The starting design is a nanobody (VHH) modelled against bacterial carbon monoxide dehydrogenase subunit G (CoxG). None of these binders has been made or tested; all structures and binding effects are predictions.

Target sequence: MEIEKTLAFAAPPTRIWALLLDPEVMGGCVPGMQSIEVVSPTEYKALMAVKIAFVSAKFRLRTTILEQRAPCYLRCEGTGEDASVASSLKQQSEMFLTEQADGGTQLRVKVRVDVLGRLGSFGLSIMKTKADRMWDEFGQKLADRIESQQATPVEPVAPETAPTPPALPLAEPGAVQPGLPERPSSAIGAEAAPLRSEKIGWGPRLLRALAKHGAPIGERHIRIELVRNGATVTVHLPMEAAGECAALLRDCLRATTKESA

Starting nanobody: QVQLVESGGGVVQAGGSLRLSCAASGSSFRILGMAWYRQAPGNVRRLVAAIHYIFDRTNYEDSVRGRFTISRDNAENTVSLQMNSLKPEDTAIYYCNVQYYDEEDEEIGDSWGQGTQVTVSS

A model of the two together, with the target as the first chain:
């Protein structure tokens, strides 16, 4: 099954790229996303609930980044399975970000999905209809997130990071793109100002720490787990990232105290 | 739009049985699944039983498992709920729900019945 979807956003490609890399953003925008686990700079696991006709599938997804050219191109592949509905999927996805004349972004997504097993028995038209709806919902939620963030400064793109595509069971690529920046910007005389509470950018900060220090090796590591909008986002980091994690937690606690008041 | 007609509710003594029926009608649709929900006074509507047309599987709330049986008749586009060994706790308004594919509009939709009262007296 092949799907091509085009979405438009009122923000520049570097901003859209950063949002697509943020597992908190993707966890809140992708329909049915229950958890995202950042395993390495190129490997993501997710749990995604899909409901059709009183069938509730919970796909265990694994997504691998094959190629990225920030901020304009991403290629991923992934697999998913749910034994309770005796179904599996394979997906290959490409994402293209193009700057529009008004400074906005066109996101074009091409997805190839093979659905095997009992969910495939719904037929192509039903699966495409469901997938199209899920893409529209994703686009709307991401657009809403961008509008709420335009009331505050957005952290500038510094690291080269890839969007996080979720592998979707029904040809619904909510592309949860793991962030795998090569390096942060090298020549910076100006650090970004601290973000407001809603825009602390903890996702990009965790991904930058992961890119800087690499994925954890062995069992001794830091696990950051955040719950937003019913989705759990988990990032695994090596102990070398403890300083970055502590700074992030302090900033989150300070911001939370101010919002609660 | 798919319309639902429910029947079979009523009053019964504890330990008795009832059979609910729900018929779906409309044009150019495929049933994907049908379910029964119930709403007791002062409570939210909860799933009782569902039947998945593609997987040919049934699902039951724990409190009714072994007592209730959901079944379908594809020729009549009808789902039934056989309720045995009824308890006063089963007293509720029972609602039929259908999820379907509208072939003309190429959309997935759902419809609810009006509800049928089931009362189990002790």
């Amino acid at each position: 099954m092949e799907i091509e979807k085009t979405l438009a956003f009122a923000a520049p490609p570097t901003r859209i790229w950063a949002l697509l890399l943020d597992p908190e953003v993707m966890g809140g925008c992708v329909p049915g996303m229950q958890s995202i686990e950042v395993v390495s700079p190129t490997e993501y696991k997710a749990l995604m609930a899909v409901k059709i006709a009183f069938v509730s599938a919970k796909f265990r997804l694994r997504t691998t980044i094959l190629e990225q050219r920030a901020p304009c191109y991403l290629r991923c592949e992934g697999t998913g399975e749910d034994a309770s509905v005796a179904s599996s999927l394979k997906q290959q996805s490409e994402m293209f970000l193009t700057e529009q004349a008004d400074g906005g972004t066109q996101l074009r997504v091409k997805v190839r999905v093979d659905v095997l097993g009992r969910l495939g028995s719904f037929g192509l038209s039903i699966m495409k209809t469901k997938a199209d709806r899920m893409w529209d919902e994703f686009g709307q939620k991401l657009a809403d997130r961008i509008e709420s963030q335009q009331a505050t400064p957005v952290e500038p793109v510094a690291p080269e990071t890839a969007p996080t595509p979720p592998a979707l069971p029904l040809a619904e690529p909510g592309a949860v793109q793991p962030g795998l920046p090569e390096r942060p910007s090298s020549a910076i005389g100006a650090e970004a100002a601290p973000l407001r509470s809603e825009k602390i950018g903890w996702g990009p900060r965790l991904l930058r720490a992961l890119a800087k220090h690499g994925a954890p090796i062995g069992e001794r590591h830091i696990r950051i787990e955040l719950v937003r909008n019913g989705a759990t986002v988990t990032v695994h980091l090596p102990m070398e990232a403890a300083g970055e994690c502590a700074a992030l937690l302090r900033d989150c606690l300070r911001a939370t105290t101010k919002e609660s008041a | 739009q798919v319309q639902l007609v429910e029947s079979g509710g009523g009053v019964v003594q504890a330990g008795g049985s009832l059979r609910l029926s729900c018929a779906a009608s409309g044009s150019s649709f495929r049933i994907l699944g049908m379910a029964w929900y119930r709403q007791a006074p002062g409570n939210v509507r909860r799933l009782v039983a569902a039947i998945h047309y593609i997987f040919d599987r049934t699902n039951y709330e724990d409190s009714v498992r072994g007592r209730f049986t959901i079944s379908r008749d594809n020729a009549e586009n009808t789902v039934s709920l056989q309720m045995n060994s009824l308890k006063p706790e089963d007293t509720a308004i029972y609602y039929c729900n259908v999820q379907y594919y509208d072939e003309e509009d190429e959309e997935i939709g759902d419809s609810w019945g009006q509800g049928t009262q089931v009362t189990v007296s002790s």

Numbering runs sequentially along each chain and follows no antibody scheme. The nanobody surrounds a target loop carrying A53 and F54, using its own L32, A35, A50, H52 and Q99. In CDR2, I54 and F55 reach the target's helical stretch from R118 to F122, while CDR3 follows the helical surface from S125 to R133. Each variant is built on the current lead, initially this design, and compared with it.

R30F replaces a CDR1 arginine that only grazes target F122, S125 and I126. Predicted binding is weaker. The variant cannot be placed reliably on the target, and the arginine's faint contacts do not explain the loss.

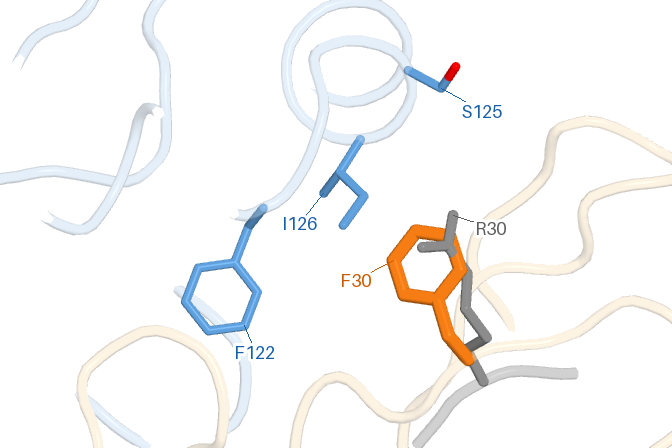
R30F near target F122, S125 and I126, with the old side chain in gray, the new one in orange and target residues in blue. Dashes in these pictures mark polar contacts in a single prediction; some don't hold up in repeat predictions, and the text doesn't count them.

Also in CDR1, G33 lies just within reach of target A53 and F54, and G33F gives it an aromatic ring. The substitution is computed to be unfavorable. No dependable complex emerges, perhaps because there is too little room beside the target loop.

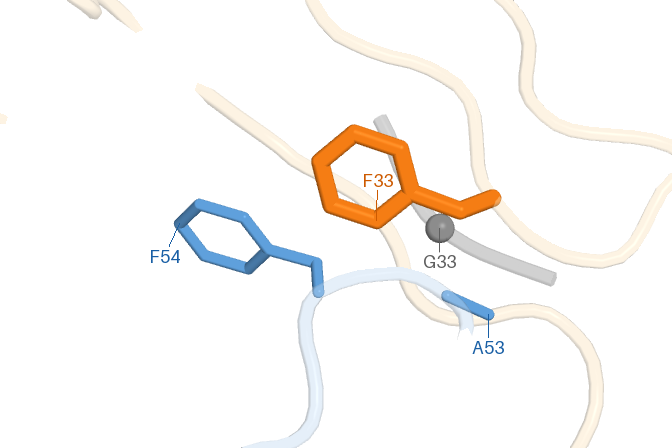
G33F beside target A53 and F54.

G33A adds a methyl group to the same glycine next to that loop. Predicted affinity is essentially unchanged, so glycine stays. The alanine rests against target A53 and F54, suggesting that a small side chain fits here without adding much.

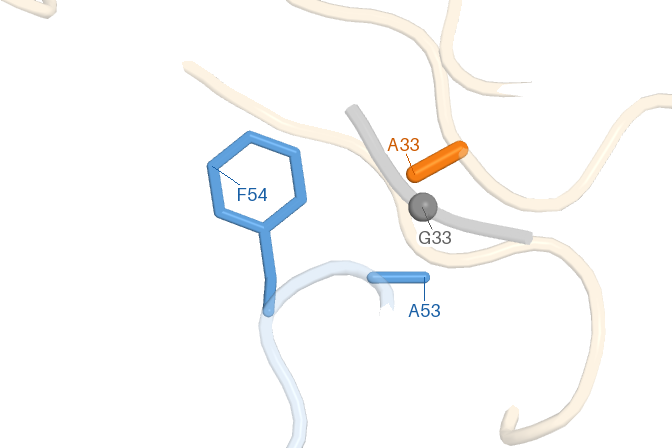
G33A beside target A53 and F54.

R57M/Y101I alters two binder loops. R57 in CDR2 hydrogen-bonds to the backbone of target S84, and Y101 in CDR3 lies against target S125, I126 and T129. This variant ranks lower. Its placement is uncertain, and losing either the hydrogen bond or the broad tyrosine ring could be responsible.

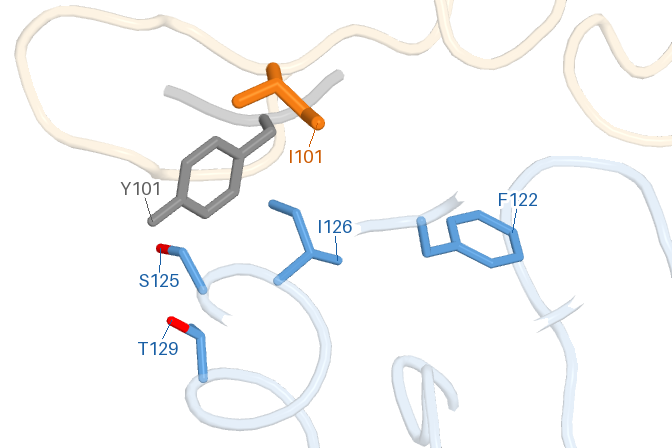
Y101I with target F122, S125, I126 and T129.

F55L/E107D trims two binder side chains. F55 contacts target V55, V85, R118, L119 and F122, while E107 forms a salt bridge with target R133. The pair ranks about level with the current lead and is not kept. Leucine gives up L119 and F122 but retains the other contacts, including a backbone hydrogen bond to R118, and aspartate preserves the salt bridge. Binder H52 loses its hydrogen bond to the target A53 backbone. The ring at position 55 appears dispensable.

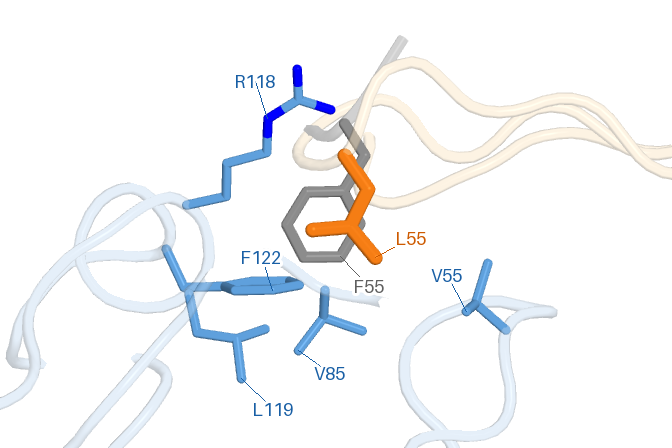
F55L among target V55, V85, R118, L119 and F122.

F55K/Y101K exchanges two binder aromatics for lysines, one facing the patch around target V55 and R118, the other target S125, I126 and T129. The result is a poorer predicted binder, with no well-defined orientation. Lost ring packing may matter, as may a positive charge near target R118, but the two substitutions cannot be separated.

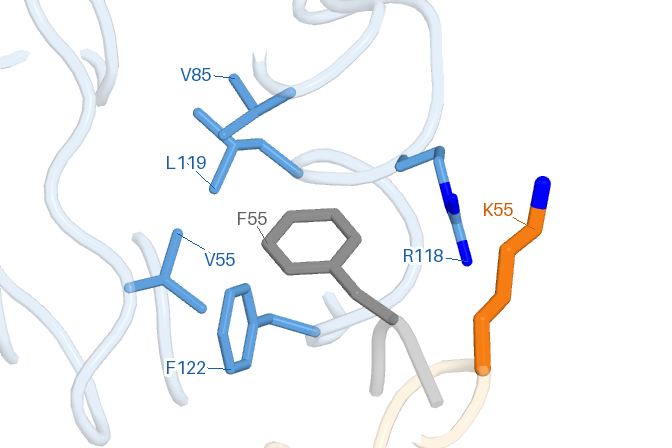
F55K laid onto the earlier design's pose, with target V55, V85, R118, L119 and F122.

In CDR1, L32G/M34P changes a leucine seated against target A53 and F122 and a methionine that brushes target F54. Predicted affinity decreases. The geometry of the complex is unresolved. Glycine removes a hydrophobic side chain and proline restricts the backbone, so either could plausibly unsettle this region.

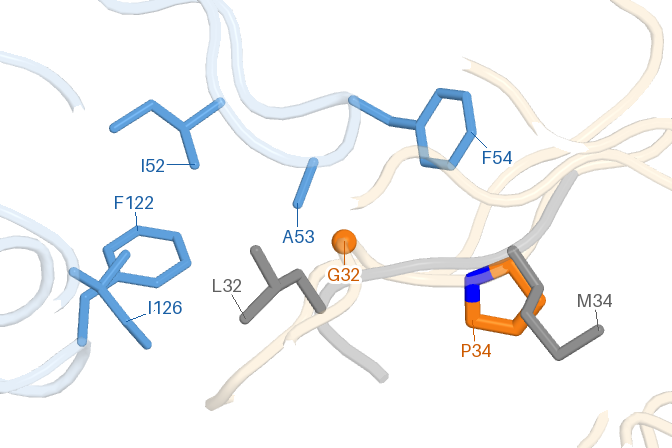
L32G/M34P overlaid on the earlier design's pose, with target I52, A53, F54, F122 and I126.

I108L moves the branch point of a CDR3 side chain that leans on target K130. Predicted binding is stronger, and this variant becomes the current lead. Leucine contacts both T129 and K130 of the target, and its backbone hydrogen-bonds to R133. Branching farther from the main chain may let CDR3 settle more closely along the helix.

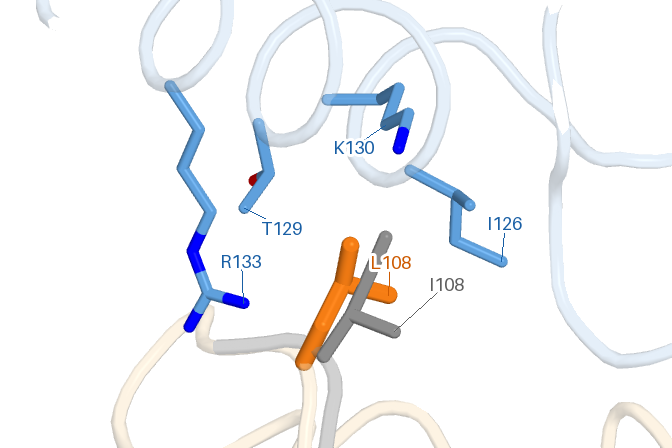
I108L with target I126, T129, K130 and R133.

Y101I now appears alone, replacing the binder tyrosine that covers target S125, I126 and T129. It ranks far lower and yields no trustworthy arrangement. A short, branched isoleucine probably cannot span the helix as a flat ring does, which also fits both earlier pairs that removed this tyrosine.

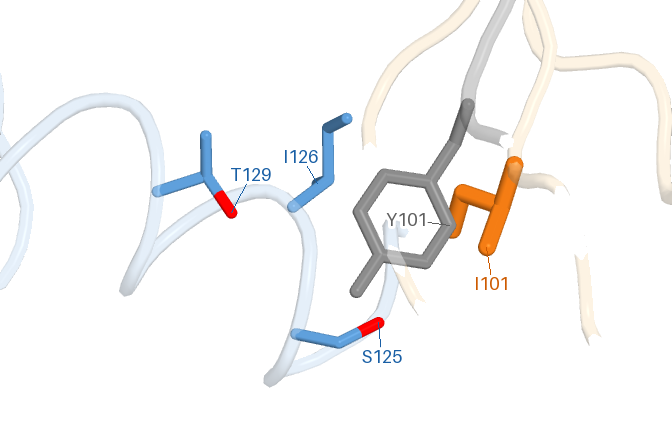
Y101I facing target S125, I126 and T129.

E106N removes a negative charge from CDR3, at a residue that only skims target T129 in the current lead. Predicted binding hardly changes, and glutamate is retained. The asparagine's backbone hydrogen-bonds to T129, as the glutamate's does in the starting design, so the side chain seems to matter little.

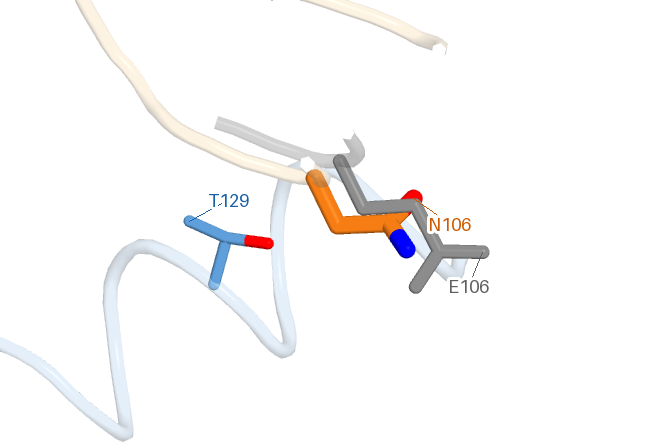
E106N near target T129.

H52V substitutes a CDR2 histidine that, in the current lead, touches target V55 and F122. The change is computed to be favorable and joins I108L in the current lead. Valine sits against target F54 and V55. Framework residue Y37 also reaches target F54, while binder F55 loses contact with target F122. A compact, nonpolar side chain may help the hydrophobic target loop nestle into the nanobody.

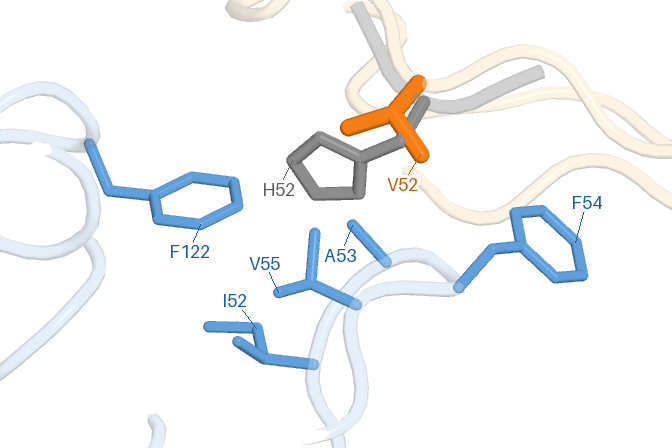
H52V with target I52, A53, F54, V55 and F122.

Binder L32 now lies among target A53, F122 and I126, and L32Y puts a phenol ring there. Predicted affinity decreases sharply. Tyrosine keeps A53 and I126 but loses F122. In CDR2, F55 gains target V85, I54 leaves target S121 and R57 moves away from target R118. The larger ring may be shifting the whole interface.

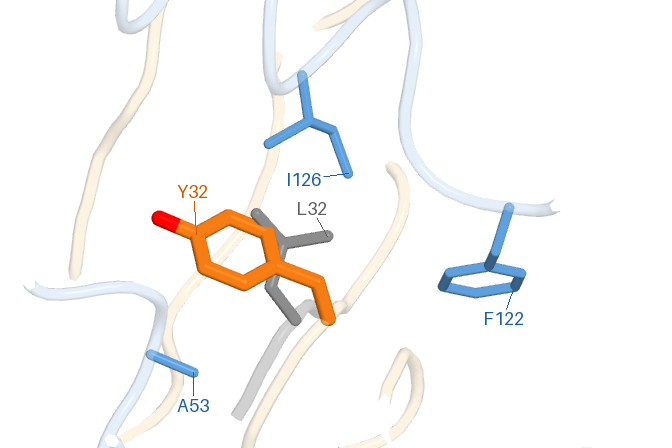
L32Y among target A53, F122 and I126.

L32F/E107I replaces that same leucine along with binder E107, now only marginally in contact with target T129 and R133. This is a much poorer predicted binder. Phenylalanine touches target F122 and I126 but not A53, and isoleucine scarcely reaches T129. Binder F55 gains target V85, while binder Y37 loses target F54. A poor fit for rings at position 32 would agree with L32Y, although removing the acid near R133 may contribute.

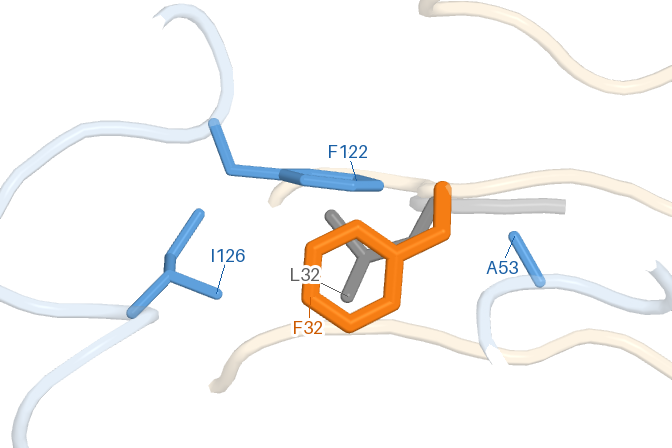
L32F among target A53, F122 and I126.

A35Y changes a CDR1 alanine that sits directly against target F54. It is computed to be strongly unfavorable. No convincing complex results, probably because tyrosine claims space that the target's ring needs.

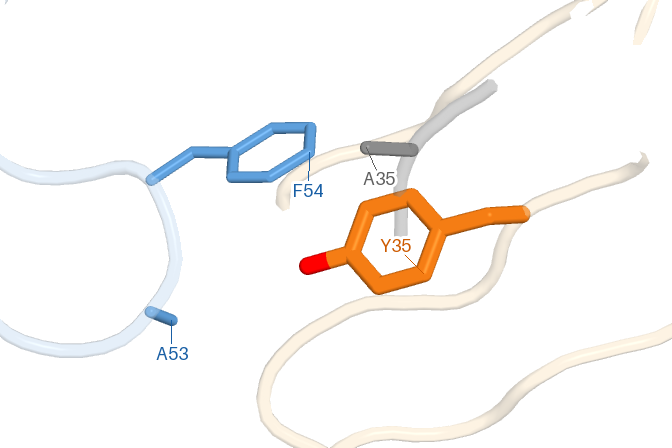
A35Y beside target A53 and F54.

G33Y/A35K alters two binder residues at this loop, the glycine bordering target A53 and F54 and the alanine touching F54. Predicted binding is far weaker, and the nanobody's position is undetermined. Neither substitution can be singled out, but crowding would fit G33F and A35Y too, and burying a lysine's charge could add a further cost.

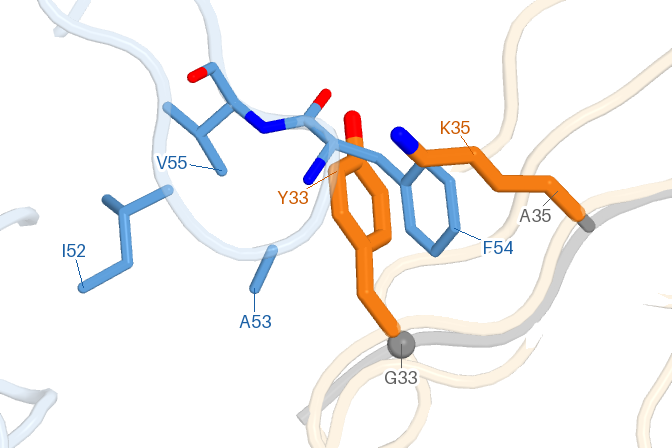
G33Y/A35K superimposed on the earlier design's pose, with target I52, A53, F54 and V55.

F55D/E107D places aspartate at two binder positions. In the current lead, F55 rests on target V55 and R118, while E107 is at the fringe of target T129 and R133. Predicted affinity increases, and both substitutions are kept. D55 forms a salt bridge with R118, and D107 forms one with R133. Binder I54 and R57 also gain contact with R118, although R57 brings a like charge close to it. Charge pairing is the likely benefit. E107D earlier accompanies F55L without a gain, but on a different lead, so neither aspartate can take sole credit.

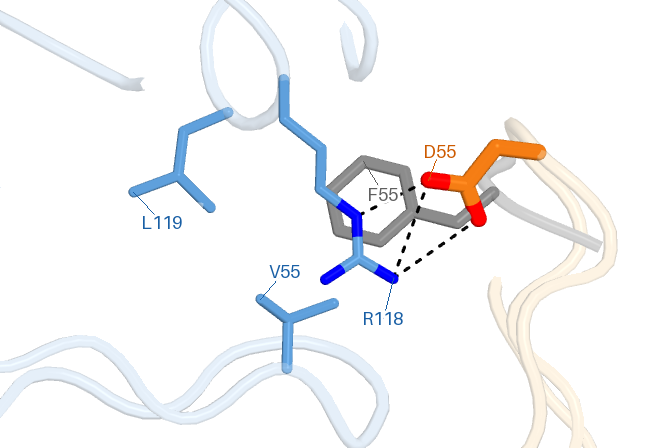
F55D with target V55, R118 and L119.

The best design overall is H52V/F55D/E107D/I108L. It ranks far higher than the starting nanobody, and its interface is predicted with confidence.

Final nanobody: QVQLVESGGGVVQAGGSLRLSCAASGSSFRILGMAWYRQAPGNVRRLVAAIVYIDDRTNYEDSVRGRFTISRDNAENTVSLQMNSLKPEDTAIYYCNVQYYDEEDEDLGDSWGQGTQVTVSS

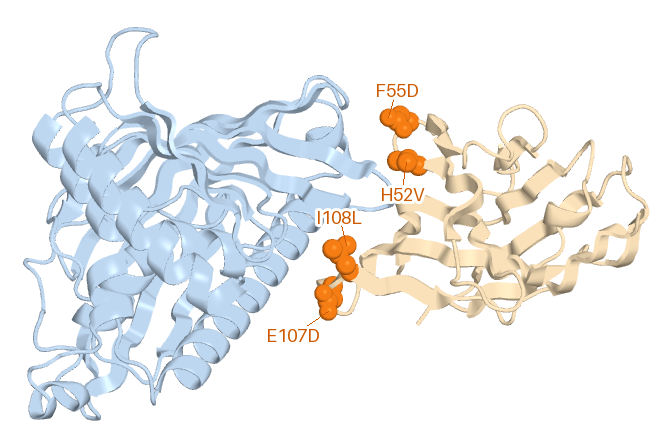
The whole final complex, with the target in pale blue, the binder in pale orange and the side chains that differ from the start as orange spheres.

The predictions favor a binder that leaves room for target F54 and lines that space with largely nonpolar surfaces. Binder A35, A50, V52 and Y37 provide them, while Q99 hydrogen-bonds to the backbone of target A53. Position 33 accepts glycine or alanine, and bulky side chains at 33 or 35 are best avoided.

Along the target's helical surface, the predictions reward shape. Leucine is preferred to an aromatic ring at binder position 32, where it links target A53 to F122 and I126. Tyrosine is preferred to isoleucine at 101, over target S125 and I126, and leucine to isoleucine at 108, against T129 and K130. Binder I54 adds packing around target S121 and F122, and R30 fares better than phenylalanine despite its slight contact. Toward the ends of this surface, the predictions favor complementary charge, with binder aspartates at 55 and 107 facing target R118 and R133.